Nanobody substitutions at the surface of a DUF2187 domain-containing protein

The target was a DUF2187 domain-containing protein, and the binder a nanobody, numbered sequentially along its chain.

Target sequence: MKIGKIEIKEGDKIRFMIGIRIFIGTIKQITEYNDVIVEDLLGNIIAFKPRNAKFIQLLTEEEWNRILERYNQNKK

Starting nanobody: QVQLQESGGGLVQAGGSLRLSCAASGSISSIEFMGWYRQAPGKEREFVAGIFSDGNTIYADSVKGRFTISRDNDTVYLQMNSLKPEDTAVYYCAASTLRGNVGSLEGIYWGQGTQVTVSS

Predicted starting complex, target first:
């Protein structure tokens, strides 16, 4: 699926904004109706349409691993 | 438990420049995102620009090429060039953290805002 200058697929790690809220997760599915289904770090499922996002950013493996590292460091 | 202090707003002529600053204090090691939002009278607050802890930046389409966000330690700057009357708004600094076991960027902290007025 193309979104402006980027192409997204299942397994991609993304950061995106809906309204003023920022979300981070793994793309689990892209539906035939262009719904993007994302699982966050807790396993919550978030669905969005790309046209409703203020931005969508692909994360490299290195960027994703740094986010995971910081997430695990901030756990109790 | 993050406090944000903005500065640098003011009145400027169209085509002019301003630089906003936002200093973060408190529990700043957990900050994953800092950015700027703005709100004009009678409108909803909208995203302007942001910077992540990994240095990646993102901009609203309306400000791309004119505004630059940067970070120096716990202070974030917004350089605003080629200002237009439609840029007139209260500009808010914001910071978001990764919450405990929650993977979303939540816990949005806001500054008190600084007025930017661009005259024609």
């Amino acid at each position: 699926m193309k979104i402006g200058k980027i192409e997204i697929k299942e397994g991609d790690k993304i950061r995106f904004m809906i309204g003023i809220r920022i979300f981070i997760g793994t793309i689990k599915q892209i539906t035939e109706y262009n719904d993007v289904i994302v699982e966050d770090l807790l396993g919550n499922i978030i669905a969005f349409k790309p046209r409703n996002a203020k931005f969508i950013q692909l994360l490299t493996e290195e960027e994703w691993n740094r986010i995971l590292e910081r997430y695990n460091q901030n756990k109790k | 438990q993050v406090q944000l202090q903005e500065s640098g707003g003011g009145l400027v002529q169209a085509g002019g420049s301003l630089r906003l600053s936002c200093a973060a204090s408190g529990s700043i090691s957990s900050i994953e995102f800092m950015g700027w939002y703005r709100q004009a009278p009678g409108k909803e607050r909208e995203f302007v620009a942001g910077i992540f802890s990994d240095g990646n930046t993102i901009y609203a389409d309306s400000v791309k090429g004119r505004f630059t966000i940067s970070r120096d330690n716990d202070t974030v700057y917004l350089q605003m060039n080629s200002l237009k009357p439609e840029d007139t708004a209260v500009y808010y600094c914001a910071a978001s953290t990764l919450r405990g076991n929650v993977g979303s960027l939540e816990g949005i902290y806001w500054g008190q805002g600084t007025q930017v007025t661009v005259s024609s």

The target's site combined hydrophobic residues in strands and loops (M17, I20, I22, I24, F55), nearby charges (R15, R21, D40) and a helical stretch including E63, R70, Y71 and N74. All structures and outcomes here came from prediction rather than experiment. Each step was compared with the reference, the best design up to that point, which was at first the starting nanobody.

Step 1. E32D, I58V and S96G together left predicted binding essentially unchanged. In CDR1, the shorter D32 preserved the salt bridge to target R70, and in CDR2, V58 still rested on target F55. Position 96 made no steady contact either way, while binder L98 lost its packing against target Y71. The reference was kept.

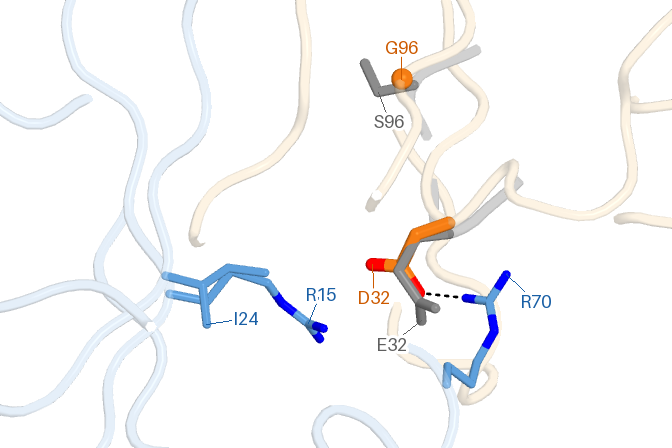
E32D and S96G with target R15, I24 and R70; close-ups show old side chains in gray, new ones in orange and target residues in blue. Each close-up shows one of several predicted models, with close polar atoms joined by dashes; the text follows the consensus of the predictions, so the two can differ.

Step 2. D54S was predicted to impair binding severely, and was discarded. In CDR2, D54 had formed a salt bridge with target R15, despite lying near the like-charged target E63. With serine, the binder could not be placed reliably, suggesting that the ion pair outweighed any repulsion.

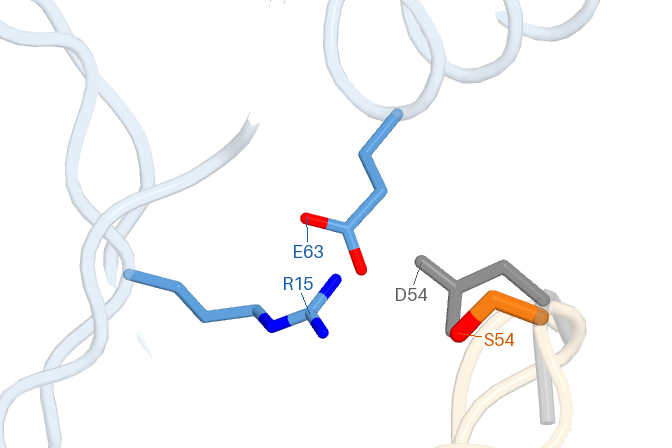
D54S with target R15 and E63.

Step 3. I58S ranked worse and was dropped. Isoleucine had packed on target F55, whereas the serine variant had no dependable binding geometry. A polar hydroxyl was probably a poor partner for that aromatic ring.

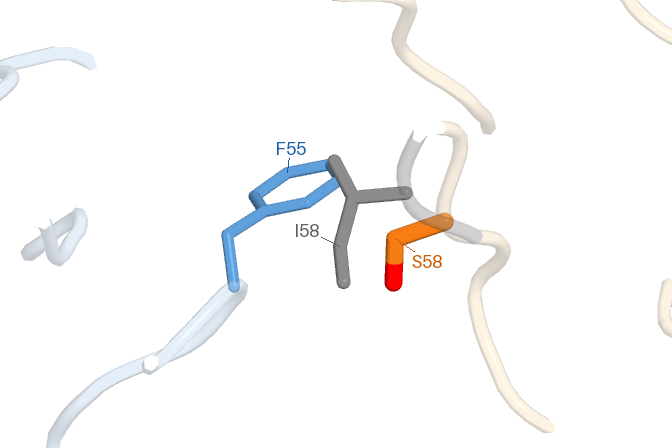
I58S with target F55.

Step 4. The combination of F52L, I58R and S104D was disfavored by the calculation. In CDR2, F52 had lain against target R15, I22 and F55, and I58 against F55; in CDR3, S104 had grazed target I22, F23 and D40. The new arrangement was uncertain, and the lost ring or either added charge could have been responsible. None was retained.

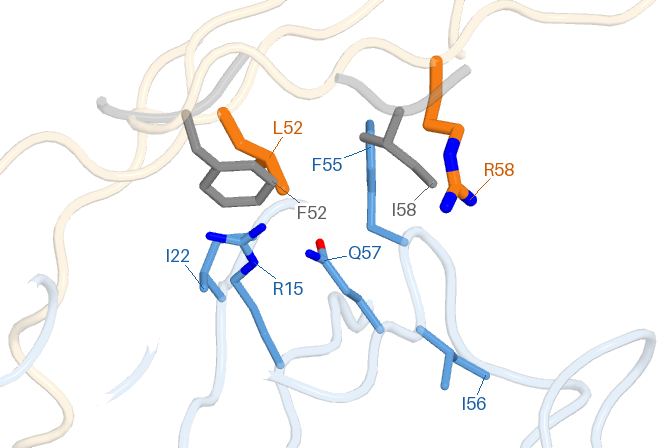
F52L and I58R with target R15, I22, F55, I56 and Q57.

Step 5. N56V with V102N ranked about level with the reference, which stayed in place. Position 56 exchanged a hydrogen bond to target E63 for faint contact with target R15 and Q57, so that bond appeared dispensable. Position 102, in CDR3, remained peripheral, brushing target D40, L42 and N44 instead of L42 and Y71.

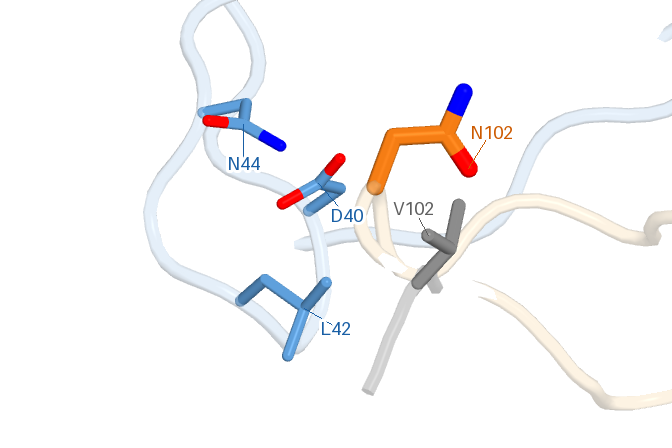
V102N with target D40, L42 and N44, the old binder overlaid on the new pose.

Step 6. Predicted binding was weaker with F33E, G100L and S104E, and the set was rejected. Binder F33 had packed on target I22, G100 had skimmed target Y71, N74 and K75, and S104 had sat near target D40. No clear pose emerged. Charge beside I22, added bulk in CDR3 and repulsion from D40 were all plausible causes.

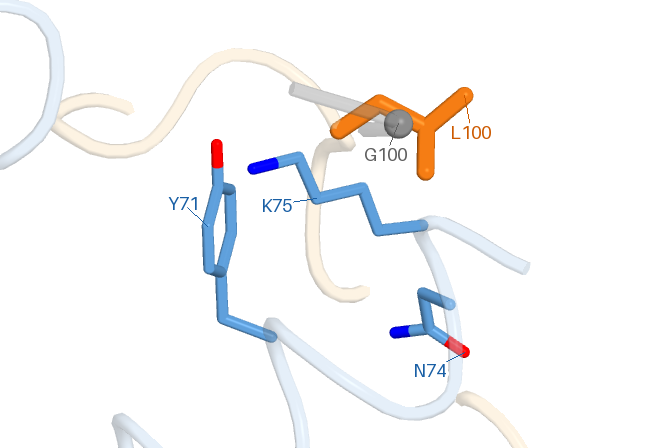
G100L with target Y71, N74 and K75.

Step 7. F52E was predicted to destabilize the complex greatly and was not adopted. The phenyl ring had spanned target R15, I22 and F55, and without it the binder's position was unresolved. Although glutamate might have paired with R15, this largely nonpolar patch apparently needed a hydrophobic cover.

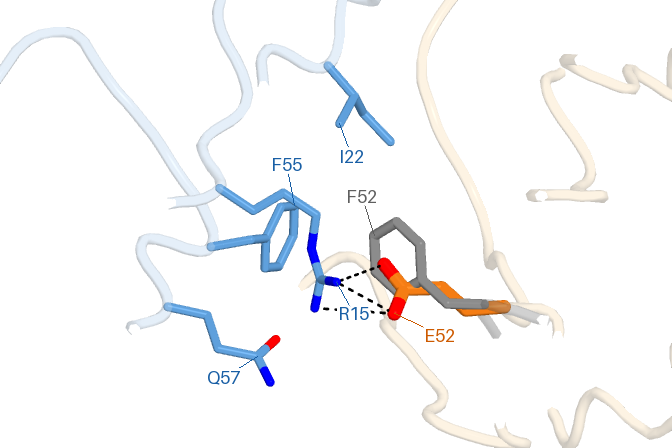
F52E with target R15, I22, F55 and Q57.

Step 8. F52H with L98Y ranked far worse, leaving the reference unchanged. Histidine put a smaller, more polar ring at the same patch, while tyrosine enlarged a CDR3 residue that had packed on target R70 and Y71. The model found no convincing placement, and the two effects could not be separated.

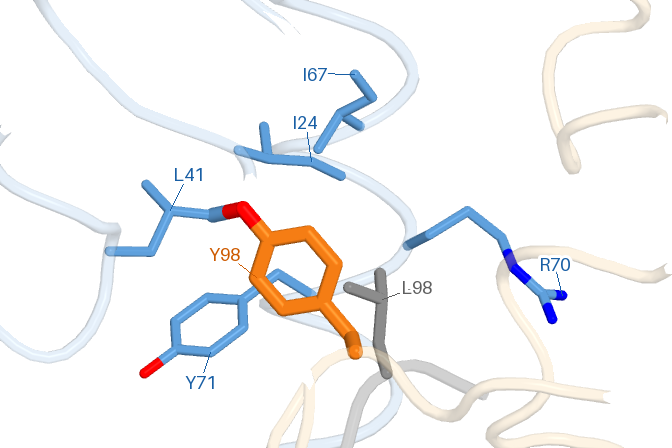
L98Y with target I24, L41, I67, R70 and Y71.

Step 9. S104G was predicted to improve binding and gave a new reference. Where serine had only grazed target I22, F23 and D40, glycine hydrogen-bonded to D40 through its backbone, perhaps because removing the side chain let CDR3 settle closer. Binder S29 and S30 gained contacts with target N74, and framework Y37 bonded to the backbone of target I20. The contacts of F52 with target F55 and of N56 with target E63 were lost.

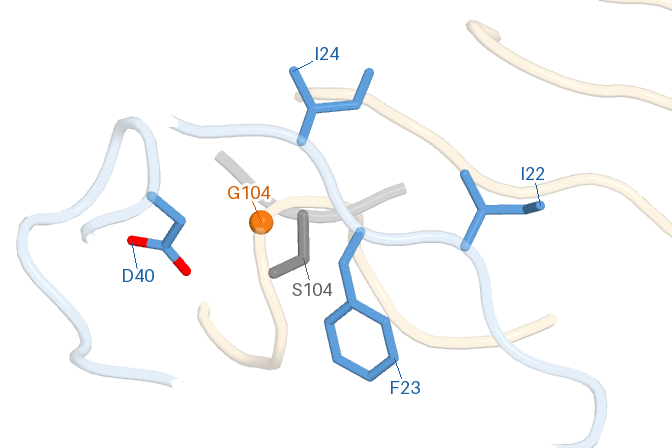
S104G with target I22, F23, I24 and D40.

Step 10. The calculation disfavored N101D with V102T, and neither was kept. The backbone of N101 had hydrogen-bonded to target N44, but both new CDR3 residues merely brushed target L42. Binder S29, S30 and R99 also lost contacts with target N74. Renewed contacts with target M17, F55 and E63 apparently did not compensate.

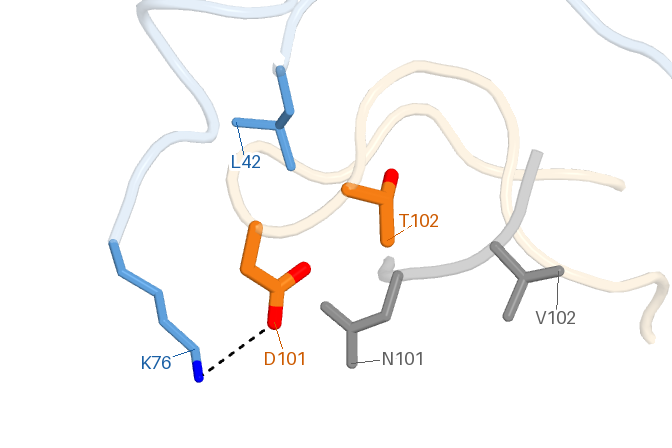
N101D and V102T with target L42 and K76, the old binder overlaid on the new pose.

Step 11. I58A, R99N and I108H together gave stronger predicted binding and were carried forward. A58 still packed on target F55, but in CDR3, N99 gave up arginine's hydrogen bond and packing with target N74, and H108 lost isoleucine's contact with target I20. The benefit may have been indirect: binder E32 and S53 engaged target R66, and F52 regained target F55. No single substitution could be credited.

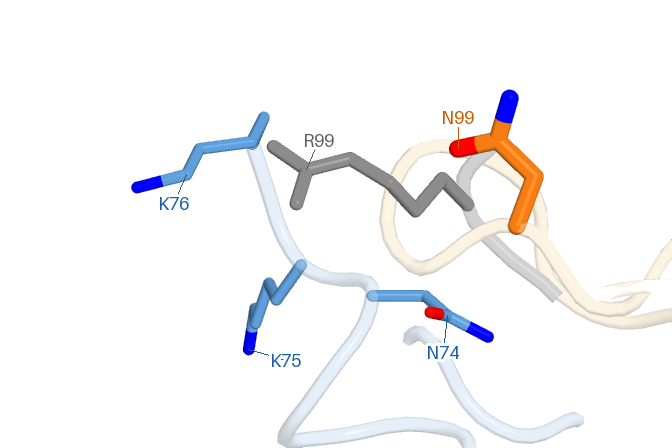
R99N with target N74, K75 and K76.

Step 12. S29F with G107Y ranked better, and this design became the reference. In CDR1, F29 kept the backbone hydrogen bond to target R70, while position 107 in CDR3 had no steady contact before or after. Binder S53 lost a hydrogen bond to R70. These contacts did not explain the gain.

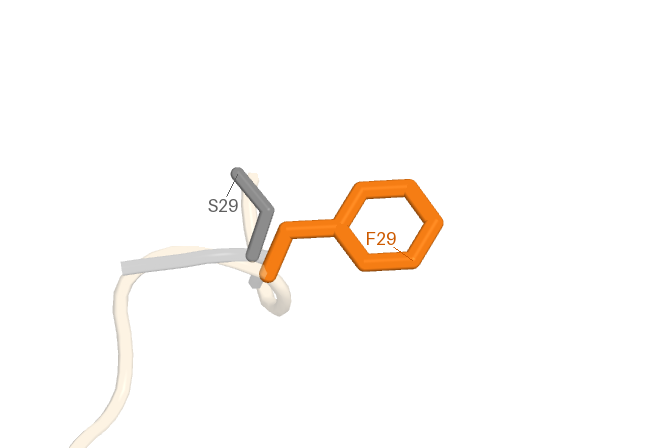
S29F, with no target residue near enough to be drawn.

Step 13. Predicted binding was much weaker with E32W, L98Q and G100I, which were all discarded. E32 had formed salt bridges with target R66 and R70, L98 had packed on target R70 and Y71 with a backbone bond to N74, and the G100 backbone had bonded to target Y71. The variant had no reliable pose, possibly because three contacts with the helix were disturbed at once.

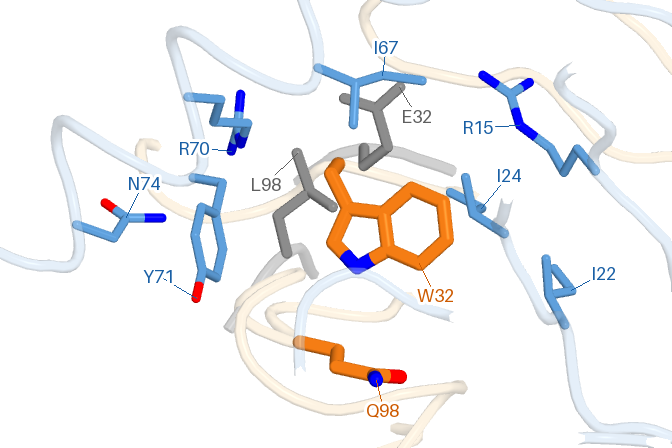
E32W and L98Q with target R15, I22, I24, I67, R70, Y71 and N74.

Step 14. S53Y made no appreciable difference to the ranking, so the reference stood. This CDR2 position traded a hydrogen bond to target R66 for packing on target R70, seemingly an even exchange.

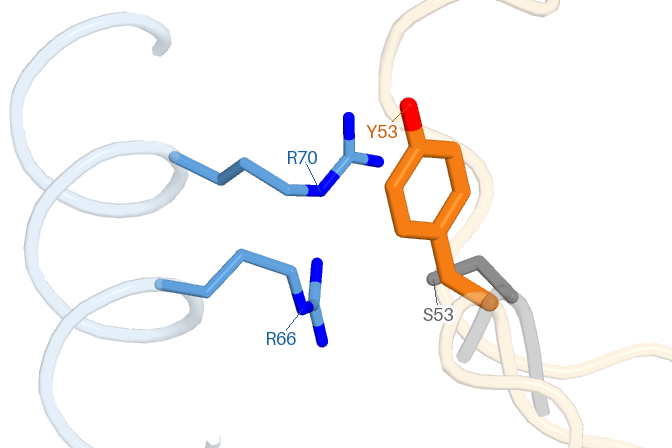
S53Y with target R66 and R70.

Step 15. A58L with L98I was strongly disfavored by the calculation and set aside. A58 had packed on target F55, and L98 on target R70 and Y71; afterwards, the docking was uncertain. Both replacements were hydrophobic, so shape may have mattered, either added bulk at 58 or branching nearer the backbone at 98.

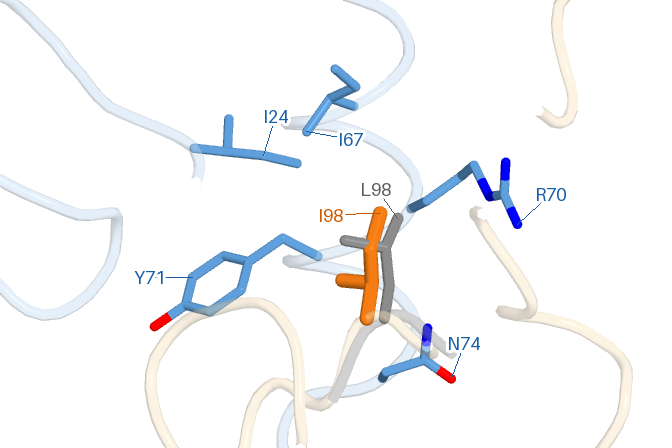
L98I with target I24, I67, R70, Y71 and N74.

Step 16. A58I with V102T was predicted to impair binding markedly, and the pair was rejected. I58 still packed on target F55, but T102 lost valine's backbone bond to target Y71 and only skirted target D40, L42 and N44. Binder Y37, F52 and N56 lost contacts with target M17, F55 and E63, respectively, though Y37 bonded to target I20. V102T had also featured in step 10, but was never tested alone.

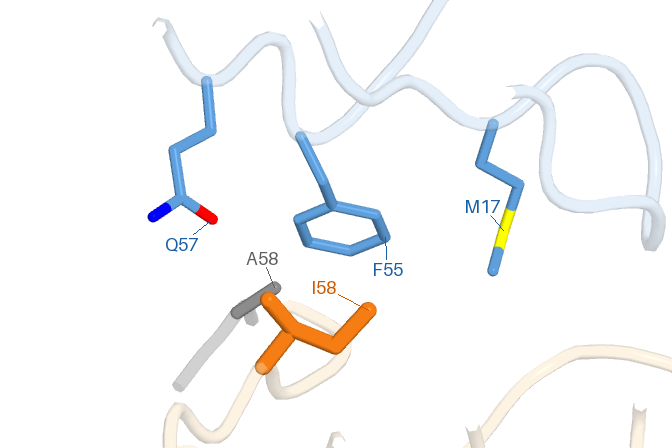
A58I with target M17, F55 and Q57.

Step 17. S53Y with T97F was predicted to stabilize the complex and supplied the next reference. Y53 again exchanged target R66 for R70, while position 97 in CDR3 made no steady contact in either form. Since S53Y alone had been neutral, the gain pointed to T97F, alone or in concert with Y53, perhaps through shaping the loop. Binder F29, Y37 and L105 gained contacts with target N74, I20 and R21, respectively, as backbone bonds to target R70 and Y71 were lost.

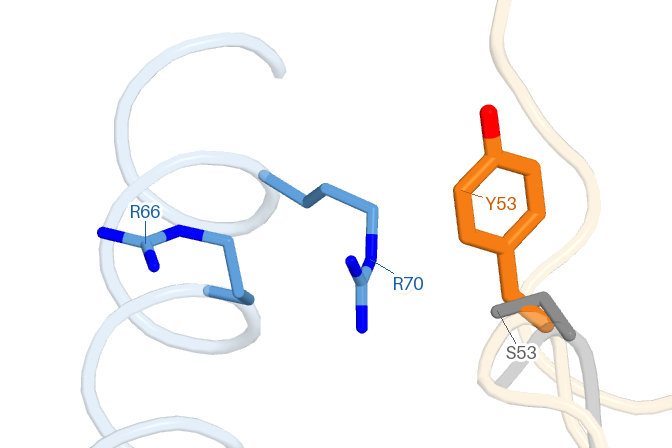
S53Y with target R66 and R70.

Step 18. F29N with L98G ranked far worse and was not retained. Position 29 swapped packing on target N74 for a backbone bond to target R70. Glycine at 98 lost all of leucine's contacts with target I67, R70, Y71 and N74, probably leaving that helical face uncovered, although the pair was not separated. Binder G100 and L105 also lost backbone bonds to the target.

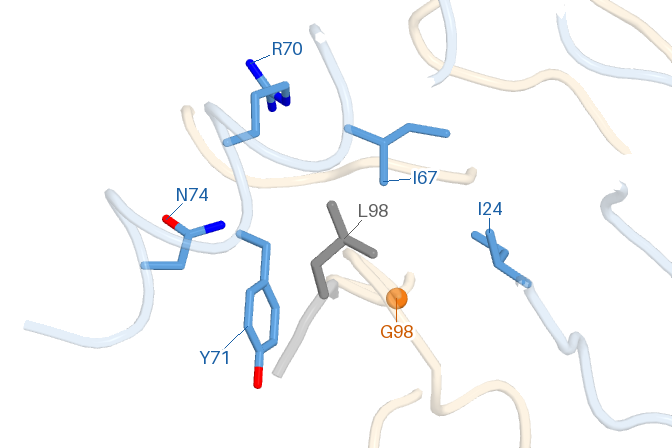
L98G with target I24, I67, R70, Y71 and N74.

The best design was that of step 17, carrying S29F, S53Y, I58A, T97F, R99N, S104G, G107Y and I108H. It ranked far better than the start, with a confidently predicted interface.

Final nanobody: QVQLQESGGGLVQAGGSLRLSCAASGSIFSIEFMGWYRQAPGKEREFVAGIFYDGNTAYADSVKGRFTISRDNDTVYLQMNSLKPEDTAVYYCAASFLNGNVGGLEYHYWGQGTQVTVSS

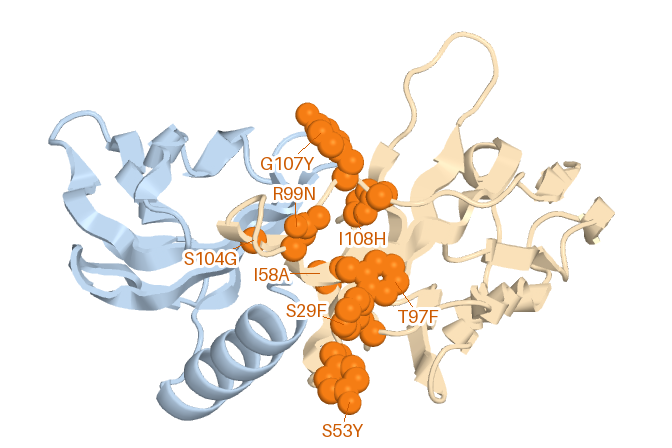
The final complex, with the target in pale blue, the binder in pale orange and side chains differing from the start as orange spheres.

Overall, the predictions favored hydrophobic cover for target M17, I20, I22, I24 and F55, supplied by binder F33, Y37, F47, F52, L105 and W110, with a nonpolar residue such as alanine at 58. They favored an acid at binder 54 for target R15, and retained one at 32 for target R70. Leucine at binder 98 covered the target helix, and every variant replacing it ranked far worse, though always alongside other substitutions. In CDR3, glycine was preferred at 104, and phenylalanine at 97 appeared helpful alongside Y53 despite making no steady contact. The clearest changes to avoid, by these calculations, were removing the charge at binder 54, placing an acid at 52 and putting serine at 58.